# A nanobody against a DUF7674 family protein

The surface this nanobody covers is mostly helical, with aromatic side chains lying among small, polar and charged ones, and it extends into adjoining loops. It belongs to a DUF7674 family protein from Burkholderiales.

Target sequence: MMEEVHTIFLNNLTRIQAIHQAKVAAVQYWGDDIPLTVLFAELGRAIVSEFEKFSHEERAYVFDVVEQGMNSSDAVLSTAVATGLLEAISAKISKDPNLDRKLDSQLGTVSKKYLNDWSNWHTSK

Starting nanobody: QVQLVESGGGLVQAGGSLRLSCAASGYTFSILFMGWFRQAPGKEREGVAAMLSGSGSTLYADSVKGRFTISRDKGKNTVYLQMDSLKPEDTATYYCAAYAFVSRNDIEFQWGQGTQVTVSS

This is the structural model for those sequences.
Amino acid sequence: MMEEVHTIFLNNLTRIQAIHQAKVAAVQYWGDDIPLTVLFAELGRAIVSEFEKFSHEERAYVFDVVEQGMNSSDAVLSTAVATGLLEAISAKISKDPNLDRKLDSQLGTVSKKYLNDWSNWHTSK
Amino acid sequence: QVQLVESGGGLVQAGGSLRLSCAASGYTFSILFMGWFRQAPGKEREGVAAMLSGSGSTLYADSVKGRFTISRDKGKNTVYLQMDSLKPEDTATYYCAAYAFVSRNDIEFQWGQGTQVTVSS
């Protein structure tokens, strides 16, 4: 189910044309009832795929919107950003160390902490 | 804050099975993932299995793959660890953990009290 806060987040993120195209493609493939986590995973993969084509301003904007989603008081939204969007980013960049470094510099504080703690879960304190 | 209550530990012979459960309560913000850790005497605590709250994606320590299964209850924040083909090396205190927001901008691990699993030869 999509709440107004989820719609606002998606509208903000899809102001970037490449991300908007990814949303359209995901809905076409999965259908209108696509789970939020699945949709966000597709958007995360698109952000990685298109990252080098984004301007400096677009990169900053995209990752600021992602950080706002992580900090949302809506539990469904923050969970979908973390376990859908950020997990998909992490999985895709794990195969490209150079891109990993570039994306790491763009991550907000909570986003970066989540990804570090998830990837280091086995030694968590 | 999040409160975690483990149950299901005990004494079992090698080759046997146990099922641990962990119920999470008292949280105000989202739980991002839950999992199980273990600590044997004189050893560091190590991750055993973890599950993402949204996707349900799982991770396992290499030493338990194929023998242990993490799962969750629909509609509740309860996770389970099914432990099959138990070995004496699995003897440890098993802790439930939740990775969760503790305030708007702050995420931390929260830990249960632990439950003892002892596997005899």
């Amino acid at each position: 189910m999509m709440e107004e806060v989820h719609t606002i987040f998606l509208n903000n993120l899809t102001r970037i044309q490449a991300i908007h195209q990814a949303k359209v493609a995901a809905v076409q493939y999965w259908g209108d009832d696509i789970p939020l986590t699945v949709l966000f995973a597709e958007l995360g993969r698109a952000i990685v795929s298109e990252f080098e084509k984004f301007s400096h301003e677009e990169r900053a904007y995209v990752f600021d919107v992602v950080e706002q989603g992580m900090n949302s008081s809506d539990a469904v939204l923050s969970t979908a950003v973390a376990t859908g969007l950020l997990e998909a980013i992490s999985a895709k960049i794990s195969k490209d160390p150079n891109l990993d470094r570039k994306l790491d510099s763009q991550l907000g504080t909570v986003s970066k902490k989540y990804l570090n703690d998830w990837s280091n879960w086995h030694t968590s304190k | 804050q999040v409160q975690l209550v483990e149950s299901g530990g005990g004494l079992v012979q090698a080759g046997g099975s146990l099922r641990l459960s962990c119920a999470a309560s008292g949280y105000t913000f989202s739980i991002l993932f839950m999992g199980w850790f273990r600590q044997a005497p004189g050893k560091e605590r190590e991750g055993v299995a973890a599950m993402l709250s949204g996707s349900g994606s799982t991770l396992y320590a290499d030493s338990v793959k194929g023998r242990f299964t993490i799962s969750r209850d629909k509609g509740k924040n309860t996770v389970y660890l099914q432990m099959d083909s138990l070995k004496p090396e699995d003897t440890a205190t098993y802790y439930c953990a939740a990775y969760a927001f503790v305030s708007r901008n702050d995420i931390e691990f929260q830990w249960g009290q632990g439950t003892q699993v002892t596997v005899s030869s």

All structures here are computed, so every effect on binding is a prediction, not a measurement. Each step makes one substitution in the incumbent, the best design so far. Residues are numbered sequentially along each chain, without an antibody numbering scheme.

## Step 1: Phe33Leu

What happens when Phe33Leu replaces a CDR1 ring with a branched side chain?

Result: Predicted affinity is lower, and the starting design stays. Phe33 rests against the target's Tyr114 and Trp118, whereas the leucine variant cannot be placed reliably. A flat ring may suit these aromatic neighbours better.

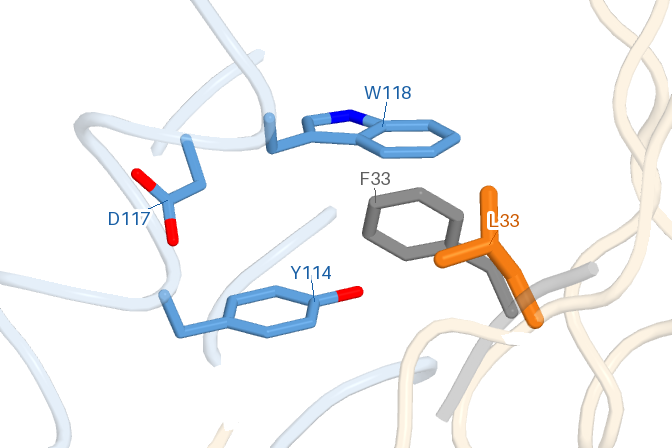
Phe33Leu, with the old side chain gray, the new one orange, and target residues Tyr114, Asp117 and Trp118 blue. Only one of the repeated predictions is pictured each time, with dashes for its possible hydrogen bonds; the description keeps to bonds found in a majority of the models.

## Step 2: Phe33Tyr

How does Phe33Tyr, which keeps the ring and adds a hydroxyl, compare?

Result: It underperforms in silico and is dropped. No dependable pose shows what becomes of the contacts with target Tyr114 and Trp118, but the hydroxyl may be difficult to bury there.

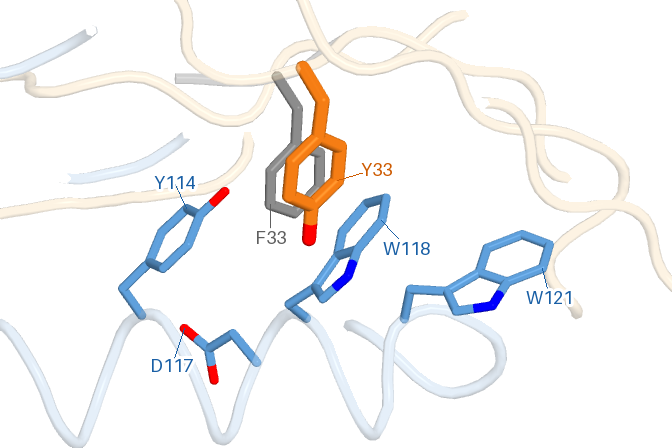
Phe33Tyr beside target Tyr114, Asp117, Trp118 and Trp121.

## Step 3: Tyr99Trp

What does the larger ring of Tyr99Trp do in CDR3?

Result: The variant is far inferior by the score. Tyr99, which stays, lies against target Tyr114 and Asp117 and hydrogen-bonds to the latter. Tryptophan yields no trustworthy pose; its bulk and lack of a hydroxyl are both plausible causes.

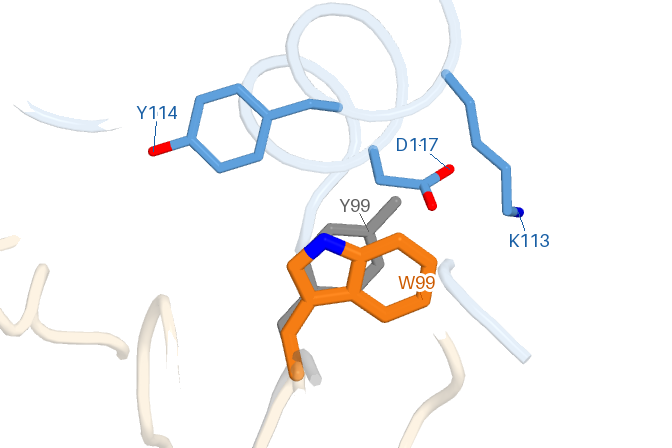
Tyr99Trp with target Lys113, Tyr114 and Asp117.

## Step 4: Leu32Asn

How does the design respond to a polar amide in CDR1, through Leu32Asn?

Result: By the model, it is much less likely to bind, so leucine remains. Leu32 nestles against target Ala82 and Tyr114. The variant's placement is uncertain, but asparagine is probably a poor match for that nonpolar patch.

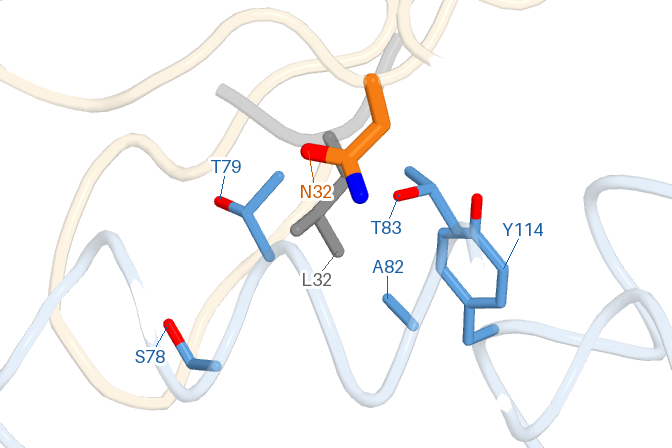
Leu32Asn among target Ser78, Thr79, Ala82, Thr83 and Tyr114.

## Step 5: Leu52Arg

What follows when Leu52Arg puts a positive charge in CDR2?

Result: Predicted affinity is higher, and this becomes the incumbent. Leucine contacts target Thr83, Glu87 and Trp118. Arginine stays against Glu87 and Trp118, adding a salt bridge to Glu87 and a hydrogen bond to target Ser90. Its long stem and charged tip seem to suit a site where an aromatic ring adjoins polar groups.

Elsewhere, binder Ser55 gains a hydrogen bond to Glu87, while binder Ser30 loses its bond to target Ser78 and binder Ile107 loosens from target Lys113 and Tyr114.

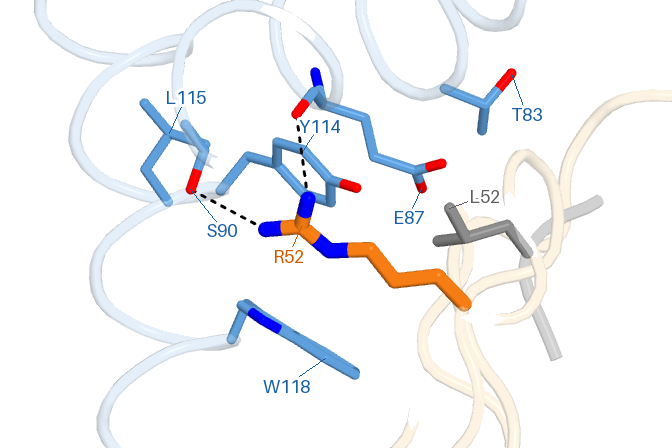
Leu52Arg with target residues including Thr83, Glu87, Ser90 and Trp118.

## Step 6: Ile107Leu

Does shifting a side-chain branch in CDR3 with Ile107Leu matter?

Result: The two designs are about level by the score, and isoleucine stays. Ile107 only grazes target Met70, Val110, Lys113 and Tyr114, while leucine settles against the last three. Other contacts come and go, including the loss of binder Phe101's contact with target Ser78, so the changes may cancel.

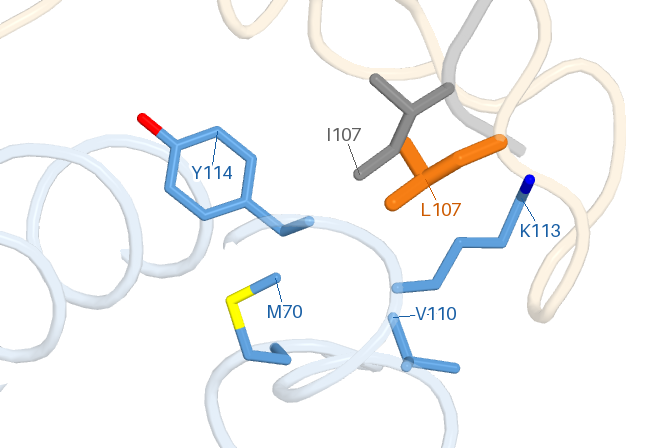
Ile107Leu beside target Met70, Val110, Lys113 and Tyr114.

## Step 7: Ser30Gly

What comes of removing a CDR1 side chain with Ser30Gly?

Result: The variant outperforms the incumbent in silico and replaces it. Serine only brushes target Thr79, whereas glycine hydrogen-bonds to it through the backbone. Binder Phe29 also meets target Ala75, though binder Arg104 loses packing with target Asn71. Glycine's flexibility may let the loop sit closer to the helix.

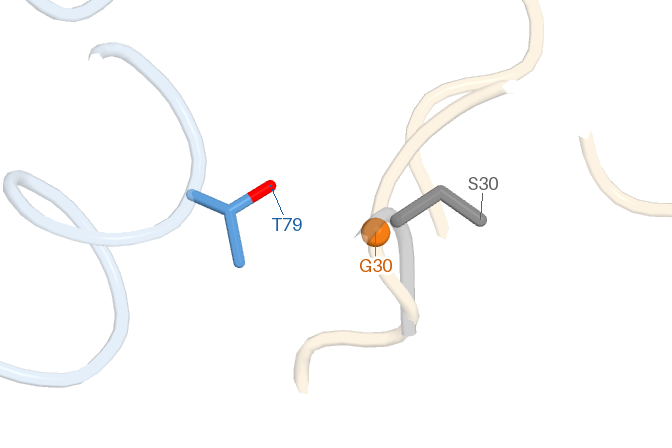
Ser30Gly next to target Thr79.

## Step 8: Phe33Tyr

How does Phe33Tyr fare now that the binder carries Arg52 and Gly30?

Result: Predicted affinity is much lower, and the substitution is discarded. Phenylalanine here touches target Tyr114, Asp117 and Trp118. Although aspartate could in principle accept a hydrogen bond from tyrosine, no reliable complex emerges.

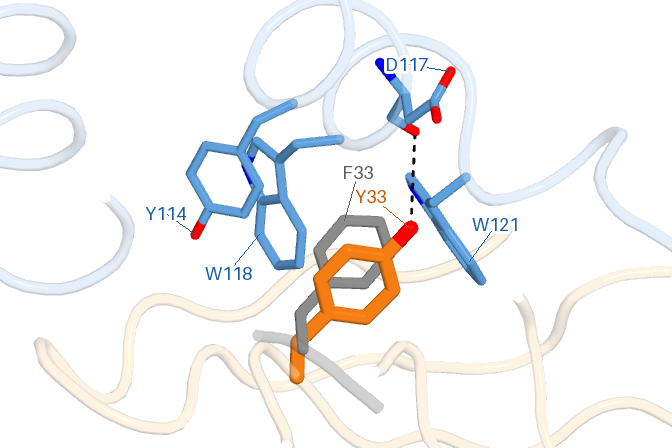
Phe33Tyr with target Tyr114, Asp117, Trp118 and Trp121.

## Step 9: Leu32Gly

What if Leu32Gly places another glycine in CDR1?

Result: It underperforms badly in silico, and Leu32 stays. Leucine's packing against target Ala82 and Tyr114 gives way to glancing contacts with Thr83, Glu87 and Tyr114. Binder Arg52 and Gly54 also lose hydrogen bonds to target Ser90 and Glu87, respectively. Together with Leu32Asn, this suggests a need for nonpolar bulk here.

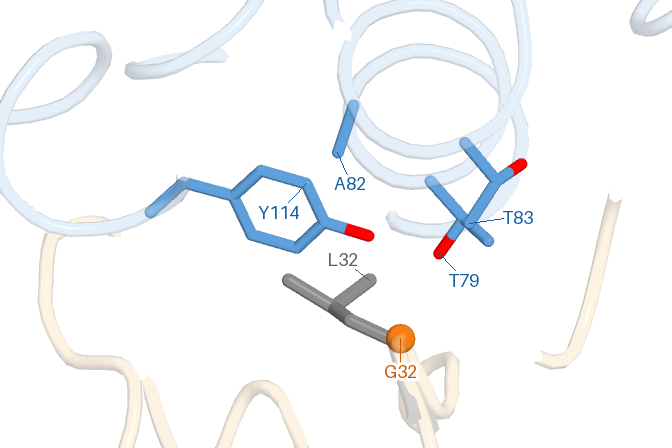
Leu32Gly among target Thr79, Ala82, Thr83 and Tyr114.

## Step 10: Leu59Tyr

What is the effect of an aromatic ring in CDR2, from Leu59Tyr?

Result: The variant is superior by the score and becomes the incumbent. Like leucine, tyrosine lies against target Trp118 and Trp121, while binder Phe33 trades its contact with target Asp117 for one with Trp121. A broad ring may fit the tryptophans better, though the unchanged partners leave the cause open.

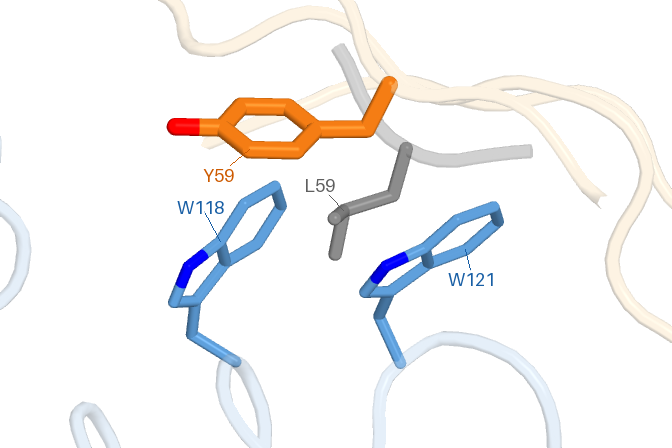
Leu59Tyr beside target Trp118 and Trp121.

## Step 11: Ser55Ala

What happens when Ser55Ala takes a hydroxyl out of CDR2?

Result: Binding is far less likely, by the model, so serine is kept. Ser55 hydrogen-bonds to target Glu87 through both backbone and side chain. Alanine makes neither bond and merely skims target Thr37. That loss probably matters, although binder Phe29 and Gly30 also lose their contacts with target Ala75 and Thr79.

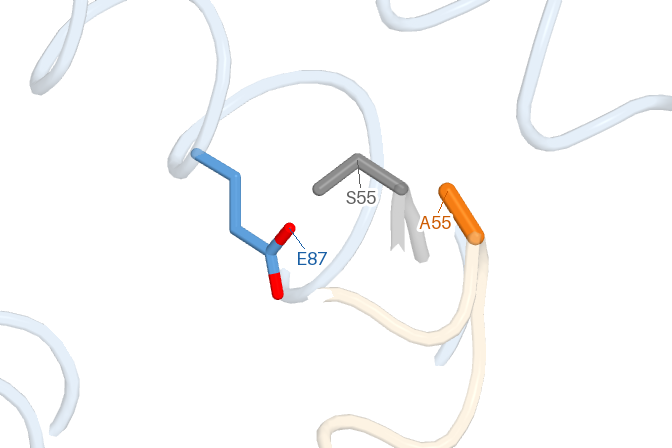
Ser55Ala next to target Glu87.

## Step 12: Arg52Ala

How does shortening a CDR2 side chain with Arg52Ala turn out?

Result: Predicted affinity is far lower, and the incumbent stands. By now Arg52 lies against target Glu87 and Trp118, without the salt bridge, and hydrogen-bonds to target Ser90 and Tyr114. Alanine retains only the Trp118 contact, apparently lacking both the reach and the polar tip for the rest.

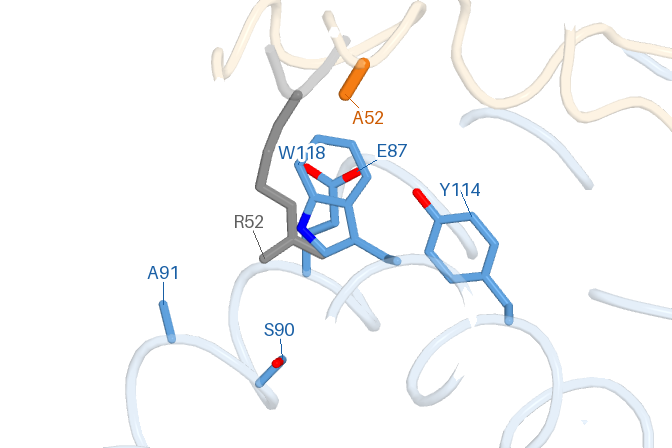
Arg52Ala with target Glu87, Ser90, Ala91, Tyr114 and Trp118.

## Step 13: Ala50Val

What does a little more bulk in CDR2, from Ala50Val, bring?

Result: The design is markedly inferior by the score, so alanine remains. Both residues touch target Trp118 and Trp121, and the local contacts do not explain the drop. Binder Arg52 gains a salt bridge to target Glu87 but loses its bond to Ser90, and CDR1 loses target Ala75 and Thr79. Valine may nudge the whole binder out of position.

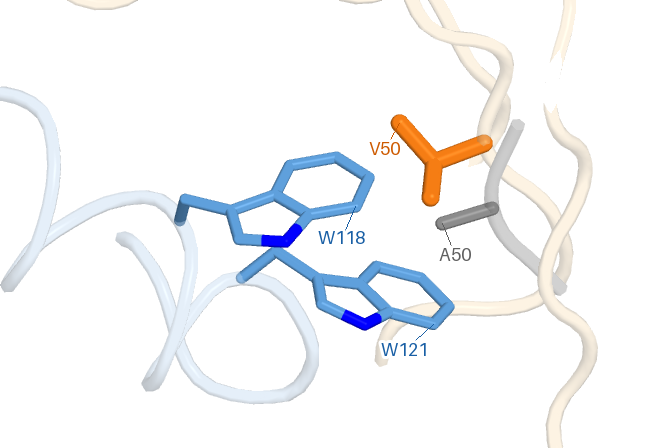
Ala50Val beside target Trp118 and Trp121.

## Step 14: Arg52Met

How does a long but uncharged side chain, Arg52Met, perform?

Result: It falls far short of the incumbent in silico and is set aside. The model finds no convincing pose. Methionine could offer nonpolar contact with target Trp118, but is unlikely to replace arginine's hydrogen bonds to target Ser90 and Tyr114.

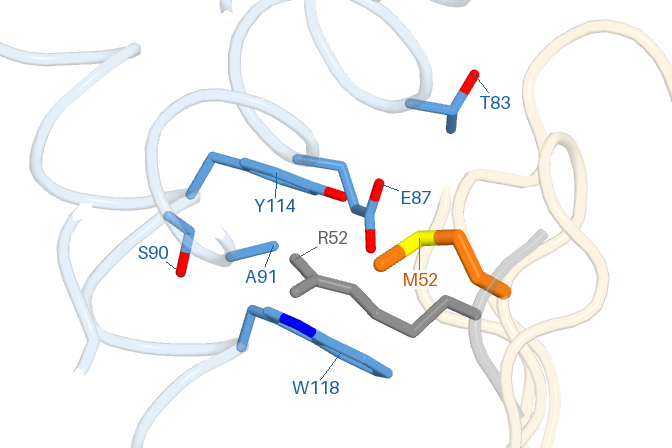
Arg52Met with target residues including Glu87, Ser90, Tyr114 and Trp118.

## Step 15: Thr28Ser

What follows from trimming a CDR1 methyl group with Thr28Ser?

Result: Predicted affinity is essentially unchanged, and threonine stays. Thr28 scarcely reaches target Ala75, and serine has no consistent partner, as might be expected at the rim of an interface.

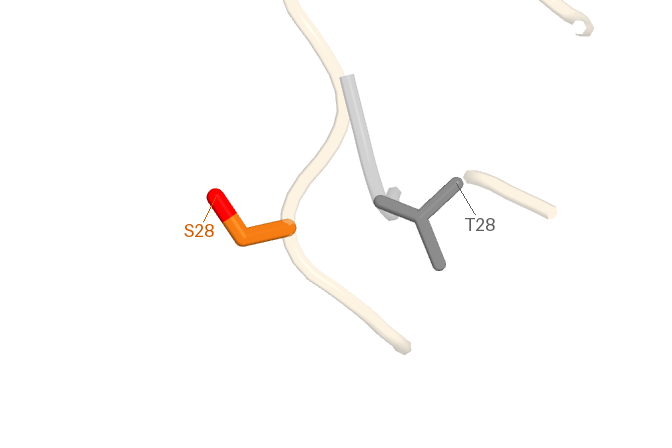
Thr28Ser, with the old binder laid onto the new pose and no target residue near enough to draw.

## Step 16: Ser55Arg

What happens when Ser55Arg adds another arginine to CDR2?

Result: By the model, the variant is much less likely to bind and is not kept. Serine's hydrogen bonds to target Glu87 disappear, and the new side chain lies near the target's Arg45, where like charges probably repel. Binder Arg52 and Ser57 gain polar interactions with Glu87, but CDR1 loses its hold on target Ala75 and Thr79.

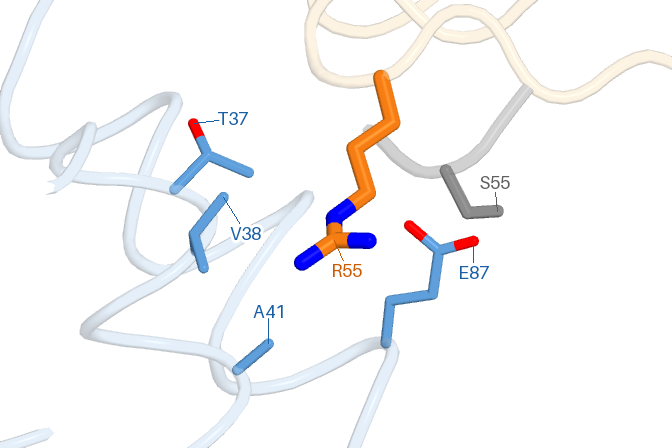
Ser55Arg among target Thr37, Val38, Ala41 and Glu87.

## Step 17: Arg52Val

How does a short, branched side chain do, with Arg52Val?

Result: It is far inferior by the score, leaving arginine in place. Valine contacts target Thr83, Glu87 and Trp118, as the original leucine does, but cannot hydrogen-bond to target Ser90 or Tyr114. Nonpolar contact alone appears to be no match for arginine here.

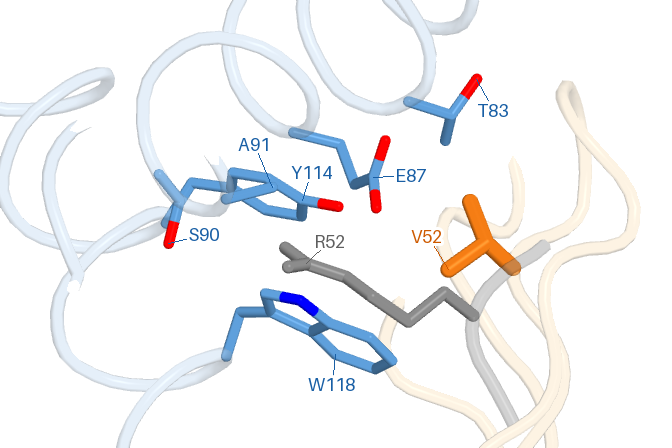
Arg52Val with target residues including Thr83, Glu87, Ser90 and Trp118.

## Step 18: Phe33Tyr

What does Phe33Tyr do once the binder also has Tyr59?

Result: Predicted affinity is much lower, and phenylalanine is retained. Phe33 now rests against target Trp118 and Trp121, while the tyrosine variant has no credible placement. The hydroxyl seems unwelcome in every background tried.

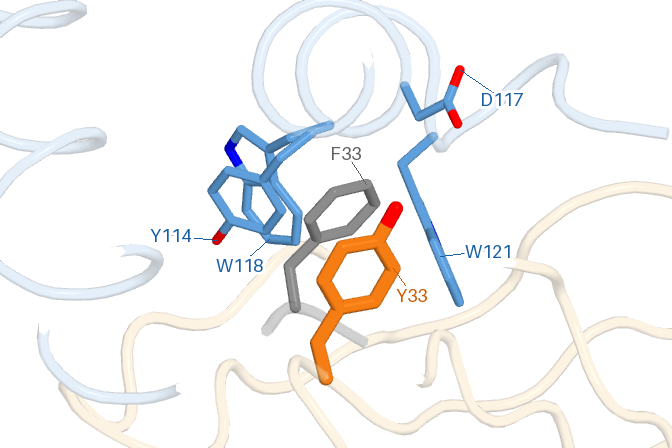
Phe33Tyr near target Tyr114, Asp117, Trp118 and Trp121.

## The final design

The best design is the incumbent from step 10, carrying Ser30Gly, Leu52Arg and Leu59Tyr. It far outperforms the starting nanobody in silico, and its interface is modelled with confidence.

Final nanobody: QVQLVESGGGLVQAGGSLRLSCAASGYTFGILFMGWFRQAPGKEREGVAAMRSGSGSTYYADSVKGRFTISRDKGKNTVYLQMDSLKPEDTATYYCAAYAFVSRNDIEFQWGQGTQVTVSS

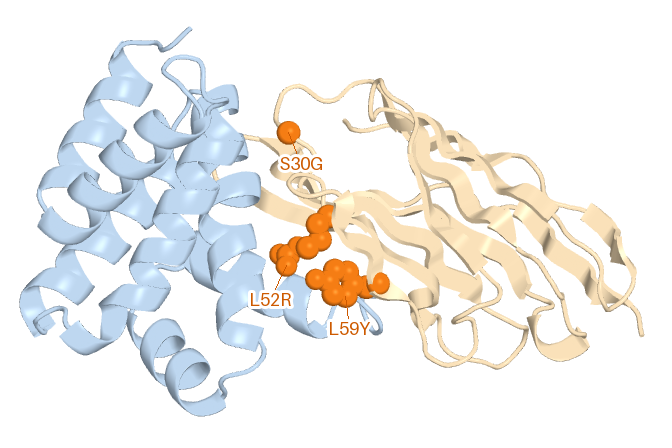
The final complex, with the target pale blue, the binder pale orange, and side chains that differ from the start as orange spheres.

## What does this target want from a binder?

The predictions favor aromatic and nonpolar cover for the target's Tyr114, Trp118 and Trp121. On the binder, that means leucine at 32, phenylalanine at 33, a small alanine at 50, and tyrosines at 59 and 99, the last also bonding to target Asp117.

Around target Glu87 and Ser90, they favor hydrogen-bond donors of suitable length: a long arginine at binder position 52 and a short serine at 55. Glycine at 30 appears to let the backbone reach target Thr79. Framework contacts with the target's C-terminal loop persist but go untested, and conservative substitutions at binder positions 28 and 107 make little predicted difference.

The predictions argue against leucine or tyrosine at 33, a polar or absent side chain at 32, extra bulk at 50 or 99, nonpolar residues at 52, and either losing the hydroxyl at 55 or placing a positive charge there, near target Arg45.